# Designing a minibinder against a cyanobacterial SRPBCC domain protein

The starting design is a 63-residue minibinder with an N-terminal loop and three helices, all of which touch its target, an SRPBCC domain-containing protein from Cyanophyceae. Every structure and binding outcome described here is computed rather than measured.

Target sequence, possibly one domain of the protein: MLVRDYHTDIVINAPIQEVWAHLTDFSTYPEWNPVLGWIKGDFQVNGQIQMFVKPLDRSFYATLKRFKSPEVLAWVGVQVAPWFLSGEHYYRLEALNAHSTQLFHGEYFRGLASVFIKRTTLKDMEKTFVQHNQLLKERVEHG

Starting design: MEPYDQEDDEGDEILLKLIFSDKNREEIKKELEKLKKKFEKGNDEERKKILREFIEVVKNLLQ

The two are predicted to dock like this:
């Protein structure tokens, strides 16, 4: 089975709890987030959430799959059906020490149609995640 | 080996168009379910052909 994915990471010079607090302060996303103009819904495992994806100028529904403070936030969005195309969007935090945190941020595309996603498309998506990470880092470190 | 190749650059574009539009979603789903059944029963050669048919169905119904 082919896997179409991209993964980024960044070091944020702040304690893990502070990074998590900013990442999950969803009401602030309109102020800084270059990918998600807003996100709302039922933030518990298997809860339904809705988000506005700024590059696409559209809102989408997803299912929250992991939400464990201060370590992991992940959801899955589906196009047509899970067997056709789904995307799992994840964030994971690891404390490097008491004052520094590593953020991992990526996405897995699954389903029969995922084989049609070009590597250049994945690289472009990866770049937007890098921008997201840098803006979150700036907000956490200067906020 | 990937089932599609360089000649399927259109496939990536059609998936993006699907993401941008809700046009004919129920009909698209119905037609793709039919192709899925054929895909599951097919050999390797048939599966590669049917993968391209997925994209053609979406393209035609998004027009």
């Amino acid at each position: 089975m082919l896997v179409r994915d991209y993964h980024t990471d960044i070091v944020i010079n702040a304690p893990i709890q502070e990074v998590w607090a900013h990442l999950t302060d969803f009401s602030t996303y309109p102020e800084w987030n270059p990918v998600l103009g807003w996100i709302k819904g039922d933030f518990q495992v298997n809860g339904q959430i809705q988000m506005f994806v700024k590059p696409l100028d559209r809102s989408f529904y997803a299912t929250l799959k992991r939400f464990k403070s201060p370590e992991v936030l992940a959801w899955v969005g589906v196009q047509v059906a899970p067997w056709f195309l789904s995307g799992e969007h994840y964030y994971r935090l690891e404390a490097l020490n008491a004052h520094s945190t590593q953020l991992f941020h990526g996405e897995y595309f699954r389903g029969l149609a995922s084989v049609f996603i070009k590597r250049t498309t994945l690289k472009d998506m990866e770049k937007t995640f890098v921008q997201h990470n840098q803006l979150l880092k700036e907000r956490v470190e200067h906020g | 080996m990937e089932p599609y190749d360089q000649e399927d650059d259109e496939g990536d574009e059609i998936l993006l168009k699907l993401i941008f539009s809700d046009k004919n979603r129920e009909e698209i789903k119905k037609e793709l379910e039919k192709l899925k059944k054929k895909f599951e029963k097919g050999n390797d050669e048939e599966r590669k052909k049917i993968l391209r048919e997925f994209i053609e169905v979406v393209k035609n119904l998004l027009q």

On binder helix 1, Leu15 rests against target Phe84, Ala113 and Phe116, Ile19 against Phe60 and Gln79, and Phe20 against Leu56. Helix 2 lies along target Val80, Trp83, Phe84 and Leu112, while helix 3 covers much of the same hydrophobic patch and reaches Phe116. Among the polar contacts, binder Asp12 hydrogen-bonds to target Thr121 and the Lys118 backbone, and binder Asp22 forms a salt bridge with target Arg58.

Each candidate makes one edit to the working design, meaning the best binder so far.

Candidate 1. Lys29Met scores far below the starting design. On helix 2, the lysine leans against target Val80, whereas the methionine version cannot be placed on the target with confidence. Methionine should suit a valine neighbor, so this contact does not explain the loss.

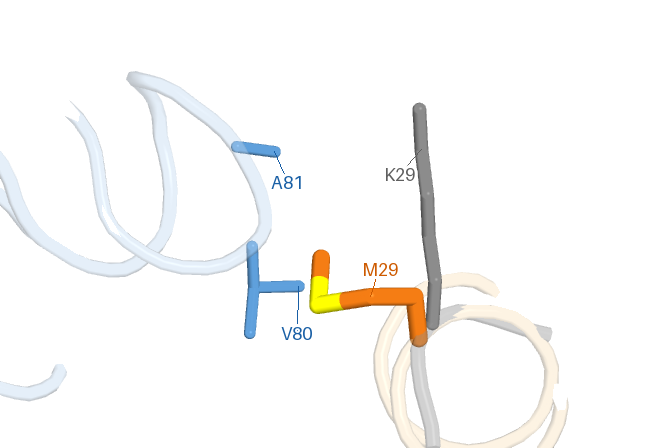
Lys29Met is laid onto the earlier pose beside target Val80 and Ala81, with the old side chain gray, the new one orange and target residues blue. Only one of the repeated predictions is pictured each time, with dashes for its possible hydrogen bonds; the discussion ignores those that don't recur across predictions.

Candidate 2. Leu32Ala is strongly disfavored by the calculation. The leucine reaches from helix 2 to target Val80, Trp83 and Phe84, and no reliable pose emerges without it. Alanine's methyl group is probably too short to fill the space among these hydrophobic side chains.

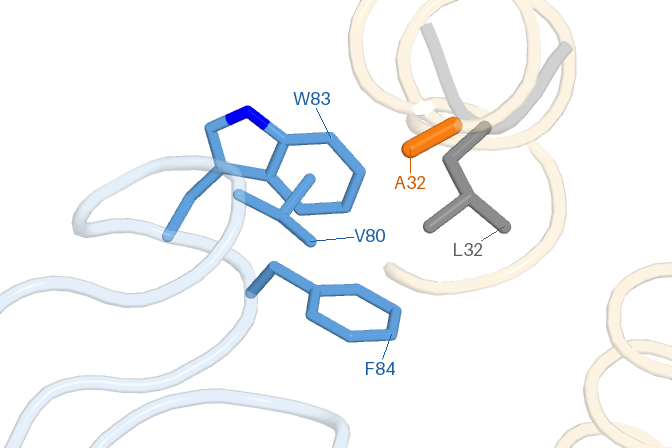
Leu32Ala is shown with target Val80, Trp83 and Phe84.

Candidate 3. With Phe39His, computed binding goes down sharply. The phenylalanine on helix 2 lies against target Leu112, while histidine leaves the binder's placement uncertain. A smaller, more polar ring is plausibly a poor partner for leucine, which offers its nitrogens no side-chain hydrogen bond.

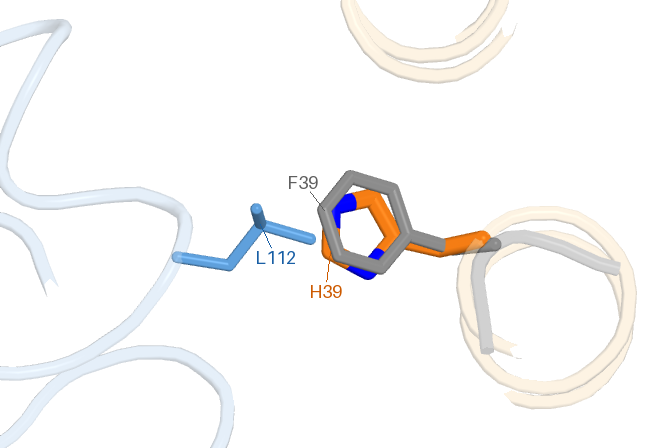
Phe39His appears beside target Leu112.

Candidate 4. Phe20Leu makes the design much less likely to bind, by the model. Phe20 touches target Leu56 and hydrogen-bonds through its backbone to target Arg58, and the edited binder finds no dependable pose. Leucine has the same backbone, so the starting design may rely on the ring's packing.

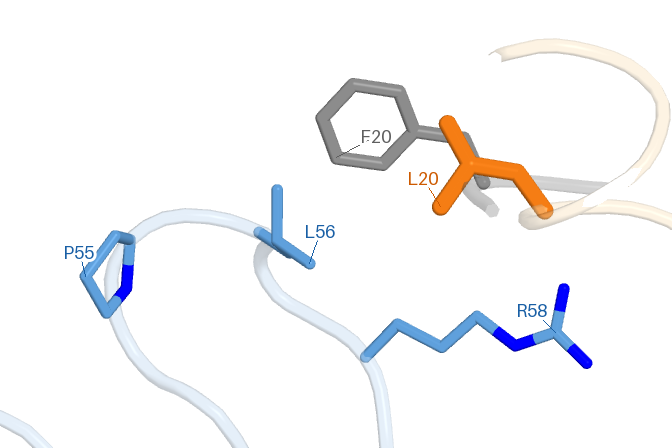
Phe20Leu is drawn with target Pro55, Leu56 and Arg58.

Candidate 5. Met1Tyr scores below the working design. Neither residue holds a steady contact with the target, but nearby contacts change. Binder Asp5 gains a salt bridge to target Arg4 and binder Gln6 engages target Val115, while binder Asp8 and Asp9 let go of target Phe116 and Lys118. Why this exchange is unfavorable is unclear.

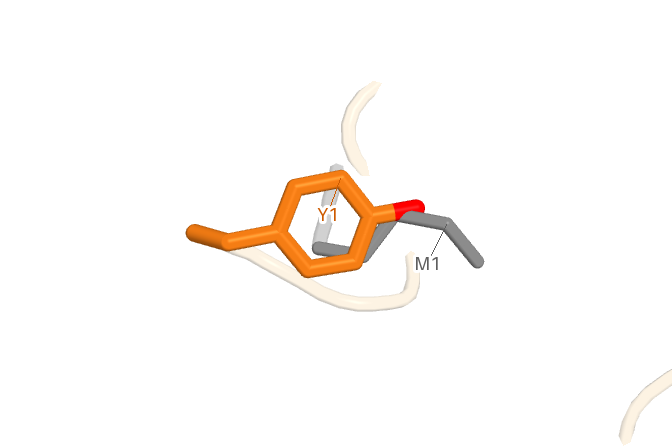
Met1Tyr is shown with the old binder laid onto the new pose and no target residue near enough to draw.

Candidate 6. The modelled interface deteriorates with Glu2Ser. The loop glutamate has no lasting target partner, and serine only grazes target Leu2. Binder Gln6 and Leu18 gain contact with target Val115 and Phe84 respectively, and binder Asp9 leaves target Lys118. These changes offer no clear cause.

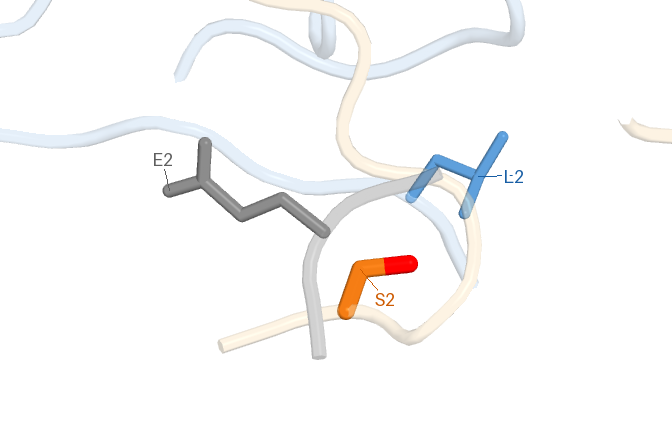
Glu2Ser appears near target Leu2, with the old binder laid onto the new pose.

Candidate 7. Phe39Tyr leaves computed binding about level and is not kept. Tyrosine meets target Leu112 as phenylalanine does, although binder Asp9 loses touch with target Lys118. Taken with the histidine result, this suggests that the site prefers a six-membered aromatic ring and tolerates an added hydroxyl.

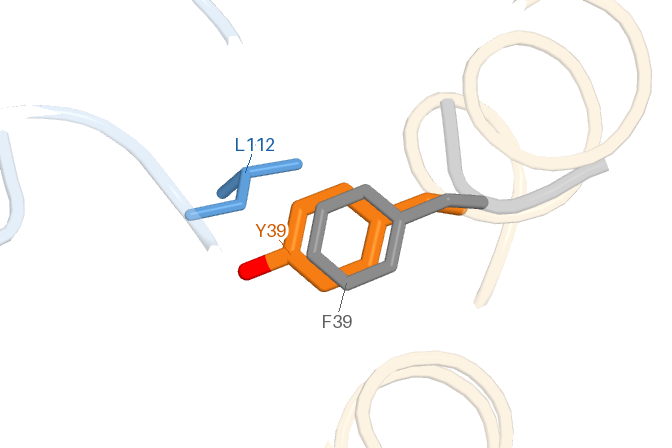
Phe39Tyr is shown next to target Leu112.

Candidate 8. Phe54Met is favored by the calculation and enters the working design. From helix 3, both side chains contact target Trp83, Phe84 and Leu112. Flexible methionine may settle among these bulky groups more comfortably than a rigid ring, though the unchanged partners cannot establish that. The gain comes even as binder Asp8 and Asp9 release target Phe116 and Lys118.

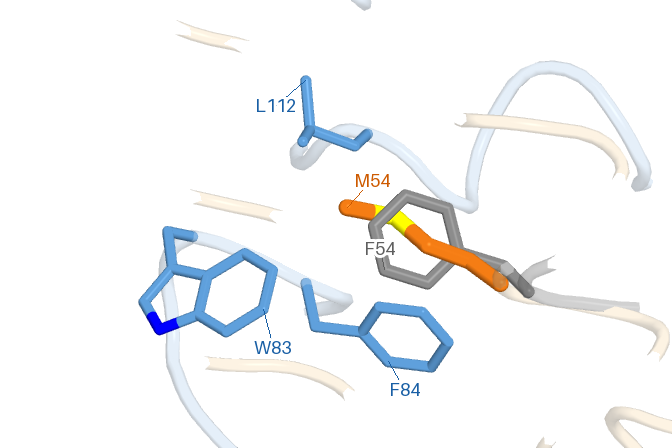
Phe54Met is drawn with target Trp83, Phe84 and Leu112.

Candidate 9. With Leu51Tyr, computed binding goes down. The helix 3 leucine touches target Leu112 and Phe116, and tyrosine adds Ala113, but the whole binder shifts. Although binder Phe39 now reaches target Phe116, binder Ile55 loses it, and binder Met54 parts from target Trp83 and Phe84. The larger side chain seems to gain its contact at its neighbors' expense.

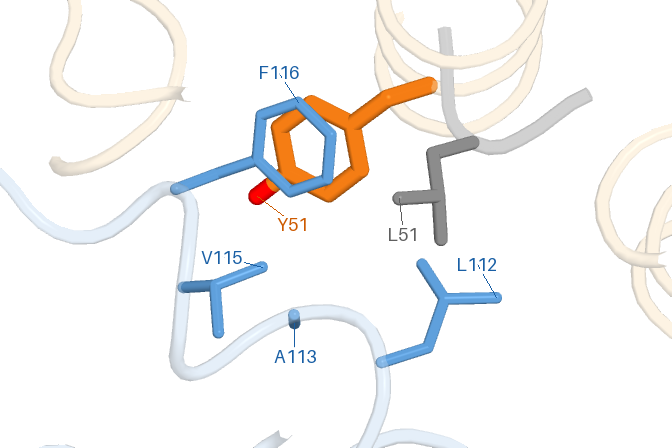
Leu51Tyr appears with target Leu112, Ala113, Val115 and Phe116.

Candidate 10. Gly11Trp scores far below the working design. Glycine on helix 1 scarcely reaches target Phe116. Tryptophan rests against that ring, but binder Leu15 loses target Phe84. The bulky indole may disturb how the helix sits, a reminder that a new hydrophobic contact can carry a cost.

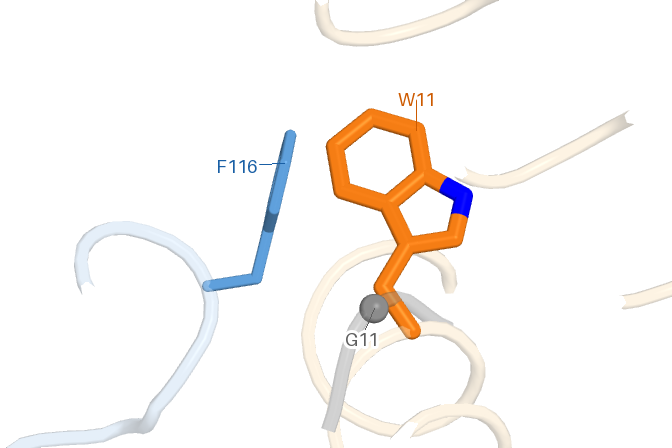
Gly11Trp is shown beside target Phe116.

Candidate 11. The modelled interface deteriorates greatly with Leu18Ala. In the working design, this helix 1 leucine contacts target Val80. Alanine merely brushes target Gln79, and a new contact between binder Asp12 and target Ile117 does not compensate. As at binder position 32, shortening a leucine probably leaves hydrophobic surface poorly covered.

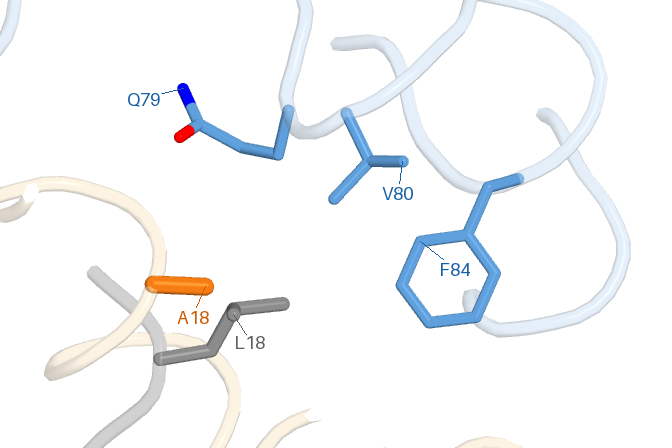
Leu18Ala is drawn with target Gln79, Val80 and Phe84.

Candidate 12. Arg25Lys scores about the same as the working design, so arginine stays. Here the helix 2 arginine only skims target Gln79 and Val80, while lysine keeps the positive charge and hydrogen-bonds to Gln79. Such a bond may add little because it replaces bonds to water.

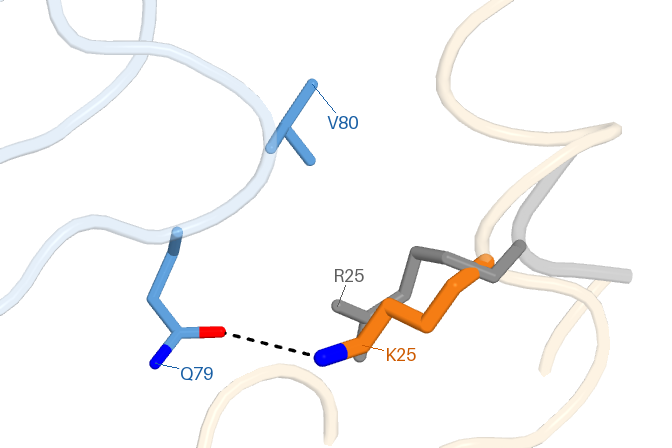
Arg25Lys appears with target Gln79 and Val80.

Candidate 13. Pro3Ile makes the design more likely to bind, by the model, and is carried forward with Phe54Met. Proline has no stable target contact, whereas isoleucine nestles against target Val115. Pairing these branched hydrophobic side chains may anchor the N-terminal loop, and removing proline's backbone constraint could also help.

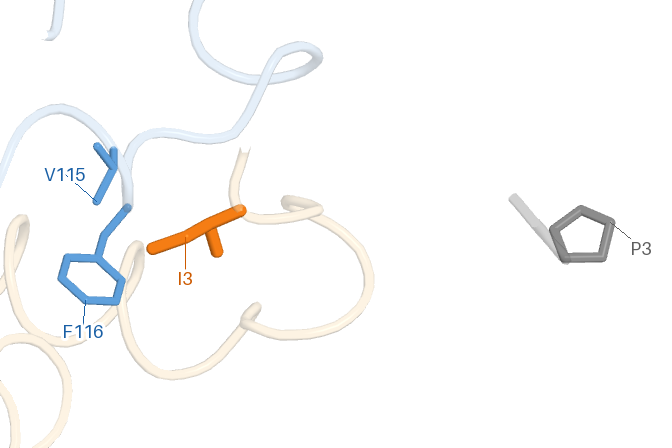
Pro3Ile is shown with target Val115 and Phe116, with the old binder laid onto the new pose.

Candidate 14. Phe20Leu, now made alongside Pro3Ile and Phe54Met, improves the modelled interface and joins the working design. Leucine gives up the ring's packing against target Leu56 and Arg58 but retains the backbone hydrogen bond to Arg58. The contacts do not explain the gain. This same edit is strongly disfavored in candidate 4, so its effect depends on the rest of the binder. Perhaps the intervening edits secure the pose enough to make the ring dispensable.

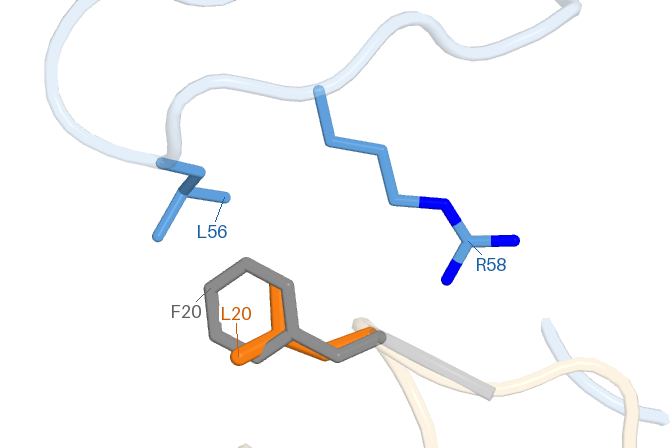
Phe20Leu is drawn beside target Leu56 and Arg58.

Candidate 15. The calculation is largely indifferent to Arg25Gln, which is set aside. Glutamine keeps the hydrogen bond that arginine now makes to target Gln79, and it both touches target Val80 and bonds to its backbone. Binder Asp8 and Ile28 also gain contacts, but binder Asp5, Gln6 and Glu7 lose links to target Arg4, Phe116 and Val115 respectively. The gains and losses may cancel.

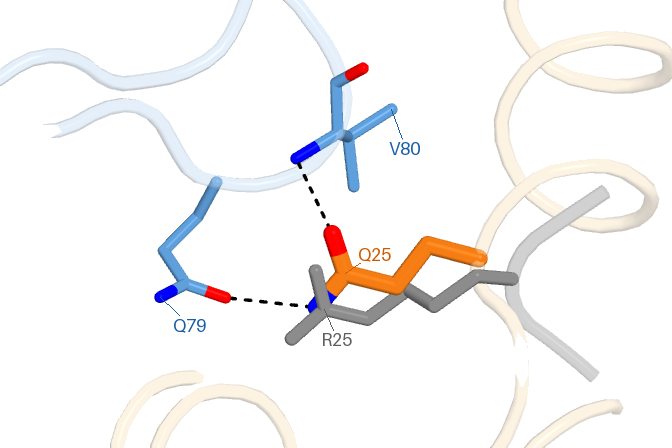
Arg25Gln is shown with target Gln79 and Val80.

Candidate 16. With Met1Leu, computed binding holds about steady, and the working design is unchanged. Leucine sits against target Leu2, which methionine hardly reaches. Binder Tyr4 and Asp8 pick up target Val115 and Phe116, while binder Gln6 leaves Phe116 and binder Asp5 loses its salt bridges to target Arg4 and Arg119. The loop appears to have alternative arrangements of similar merit.

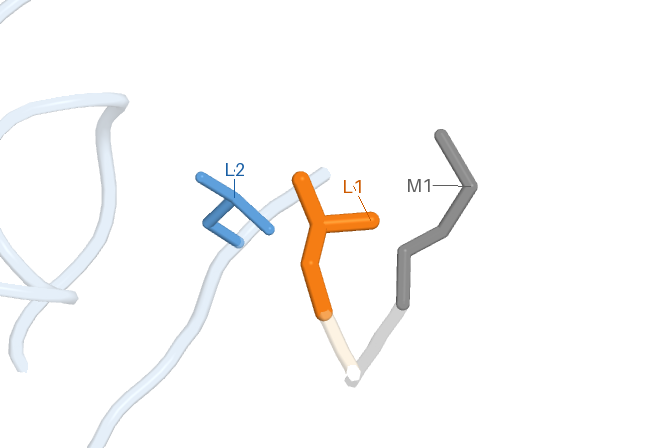
Met1Leu appears next to target Leu2.

Candidate 17. Gln6His scores roughly level with the working design and is not adopted. The loop glutamine lies against target Val115 and Phe116, but histidine finds no consistent partner. Binder Glu7 loses target Val115 and Lys118, and binder Asp5 loses target Arg119, while binder Asp8 gains target Phe116. The lost contacts therefore seem dispensable.

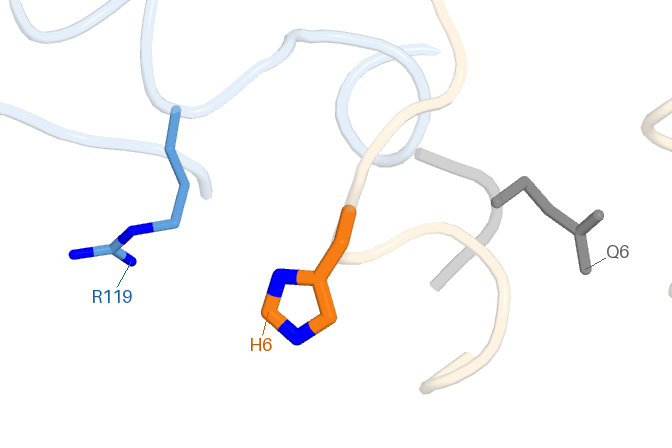
Gln6His is drawn with target Arg119, with the old binder laid onto the new pose.

Candidate 18. Gln6Met is neither clearly favored nor disfavored by the calculation, so glutamine remains. Methionine preserves the contacts with target Val115 and Phe116 and adds a hydrogen bond between its backbone and that of Val115. Since glutamine, histidine and methionine fare alike, this side chain probably contributes little.

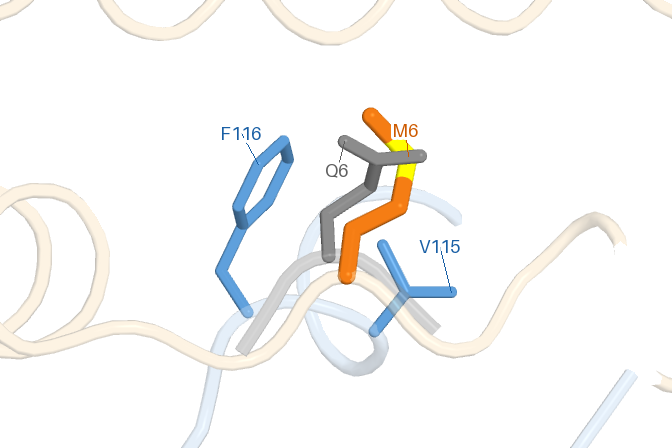
Gln6Met is shown beside target Val115 and Phe116.

Candidate 19. Leu18Asn makes the design far less likely to bind, by the model. Leucine by now covers target Val80 and Phe84, whereas asparagine hydrogen-bonds to the backbone of target Ser59. Its helix 1 neighbors find new contacts, but binder Ile19 leaves target Phe60, and both Ile19 and Leu20 lose their backbone bonds to target Arg58. Together with Leu18Ala, this points to a need for both bulk and hydrophobicity here.

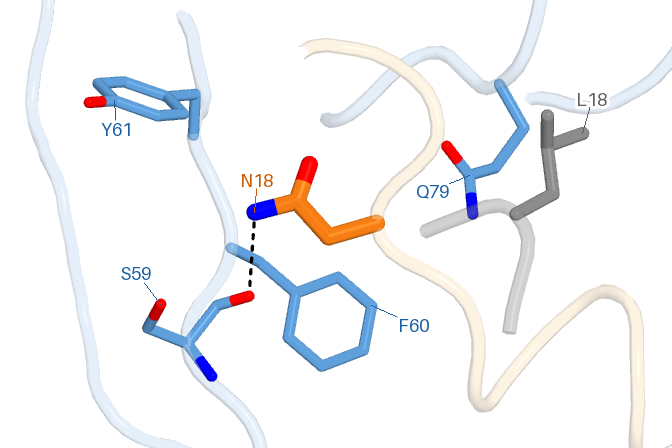
Leu18Asn appears with target Ser59, Phe60, Tyr61 and Gln79, with the old binder laid onto the new pose.

The best design overall is candidate 14, which carries Pro3Ile, Phe20Leu and Phe54Met. It scores far above the starting design, and its interface is predicted with confidence.

Final design: MEIYDQEDDEGDEILLKLILSDKNREEIKKELEKLKKKFEKGNDEERKKILREMIEVVKNLLQ

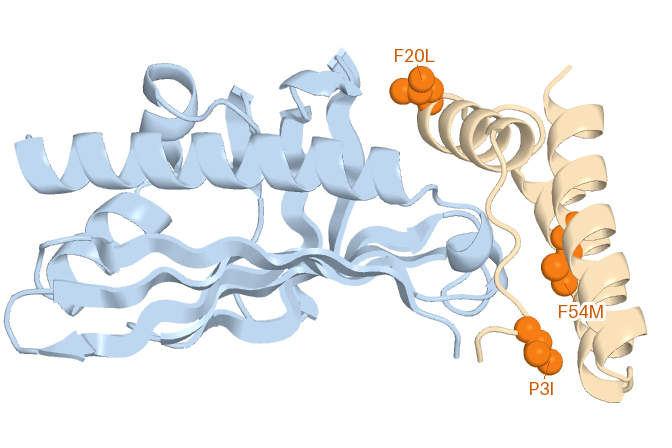
The whole final complex shows the target in pale blue and the binder in pale orange, with side chains that differ from the start as orange spheres.

Above all, the predictions favor a binder that covers the target's hydrophobic patch of Val80, Trp83, Phe84, Leu112 and Phe116 with nonpolar side chains of suitable size. On the binder, that means leucine at 18, 32 and 51, phenylalanine or tyrosine at 39, and methionine in preference to phenylalanine at 54. Binder Leu15, Ile55 and Val58 also meet this patch, though no candidate tests them. Lysine is strongly preferred to methionine at binder position 29, for reasons the contacts leave open.

Around the patch, the favored model pairs binder Asp12 with target Lys118 and Thr121, and binder Asp22 and the backbone at 19 and 20 with target Arg58. Binder Asp5, Glu7 and Asp9 face the target's basic Arg4, Lys118 and Arg119, although these contacts come and go. Binder position 25 accepts arginine, lysine or glutamine, each able to hydrogen-bond to target Gln79, and position 6 is also tolerant. Isoleucine is favored over proline at binder position 3, even though its contact with target Val115 does not persist in the final model. Leucine at 20 is favored only in the binder that already carries Ile3 and Met54.

The predictions argue against shrinking binder Leu18 or Leu32, placing asparagine at 18 or histidine at 39, and introducing large aromatic rings at 11 or 51. They also disfavor tyrosine at 1 and serine at 2, without a clear structural cause. Against this target, they favor preserving the fit across the hydrophobic patch over simply adding contacts.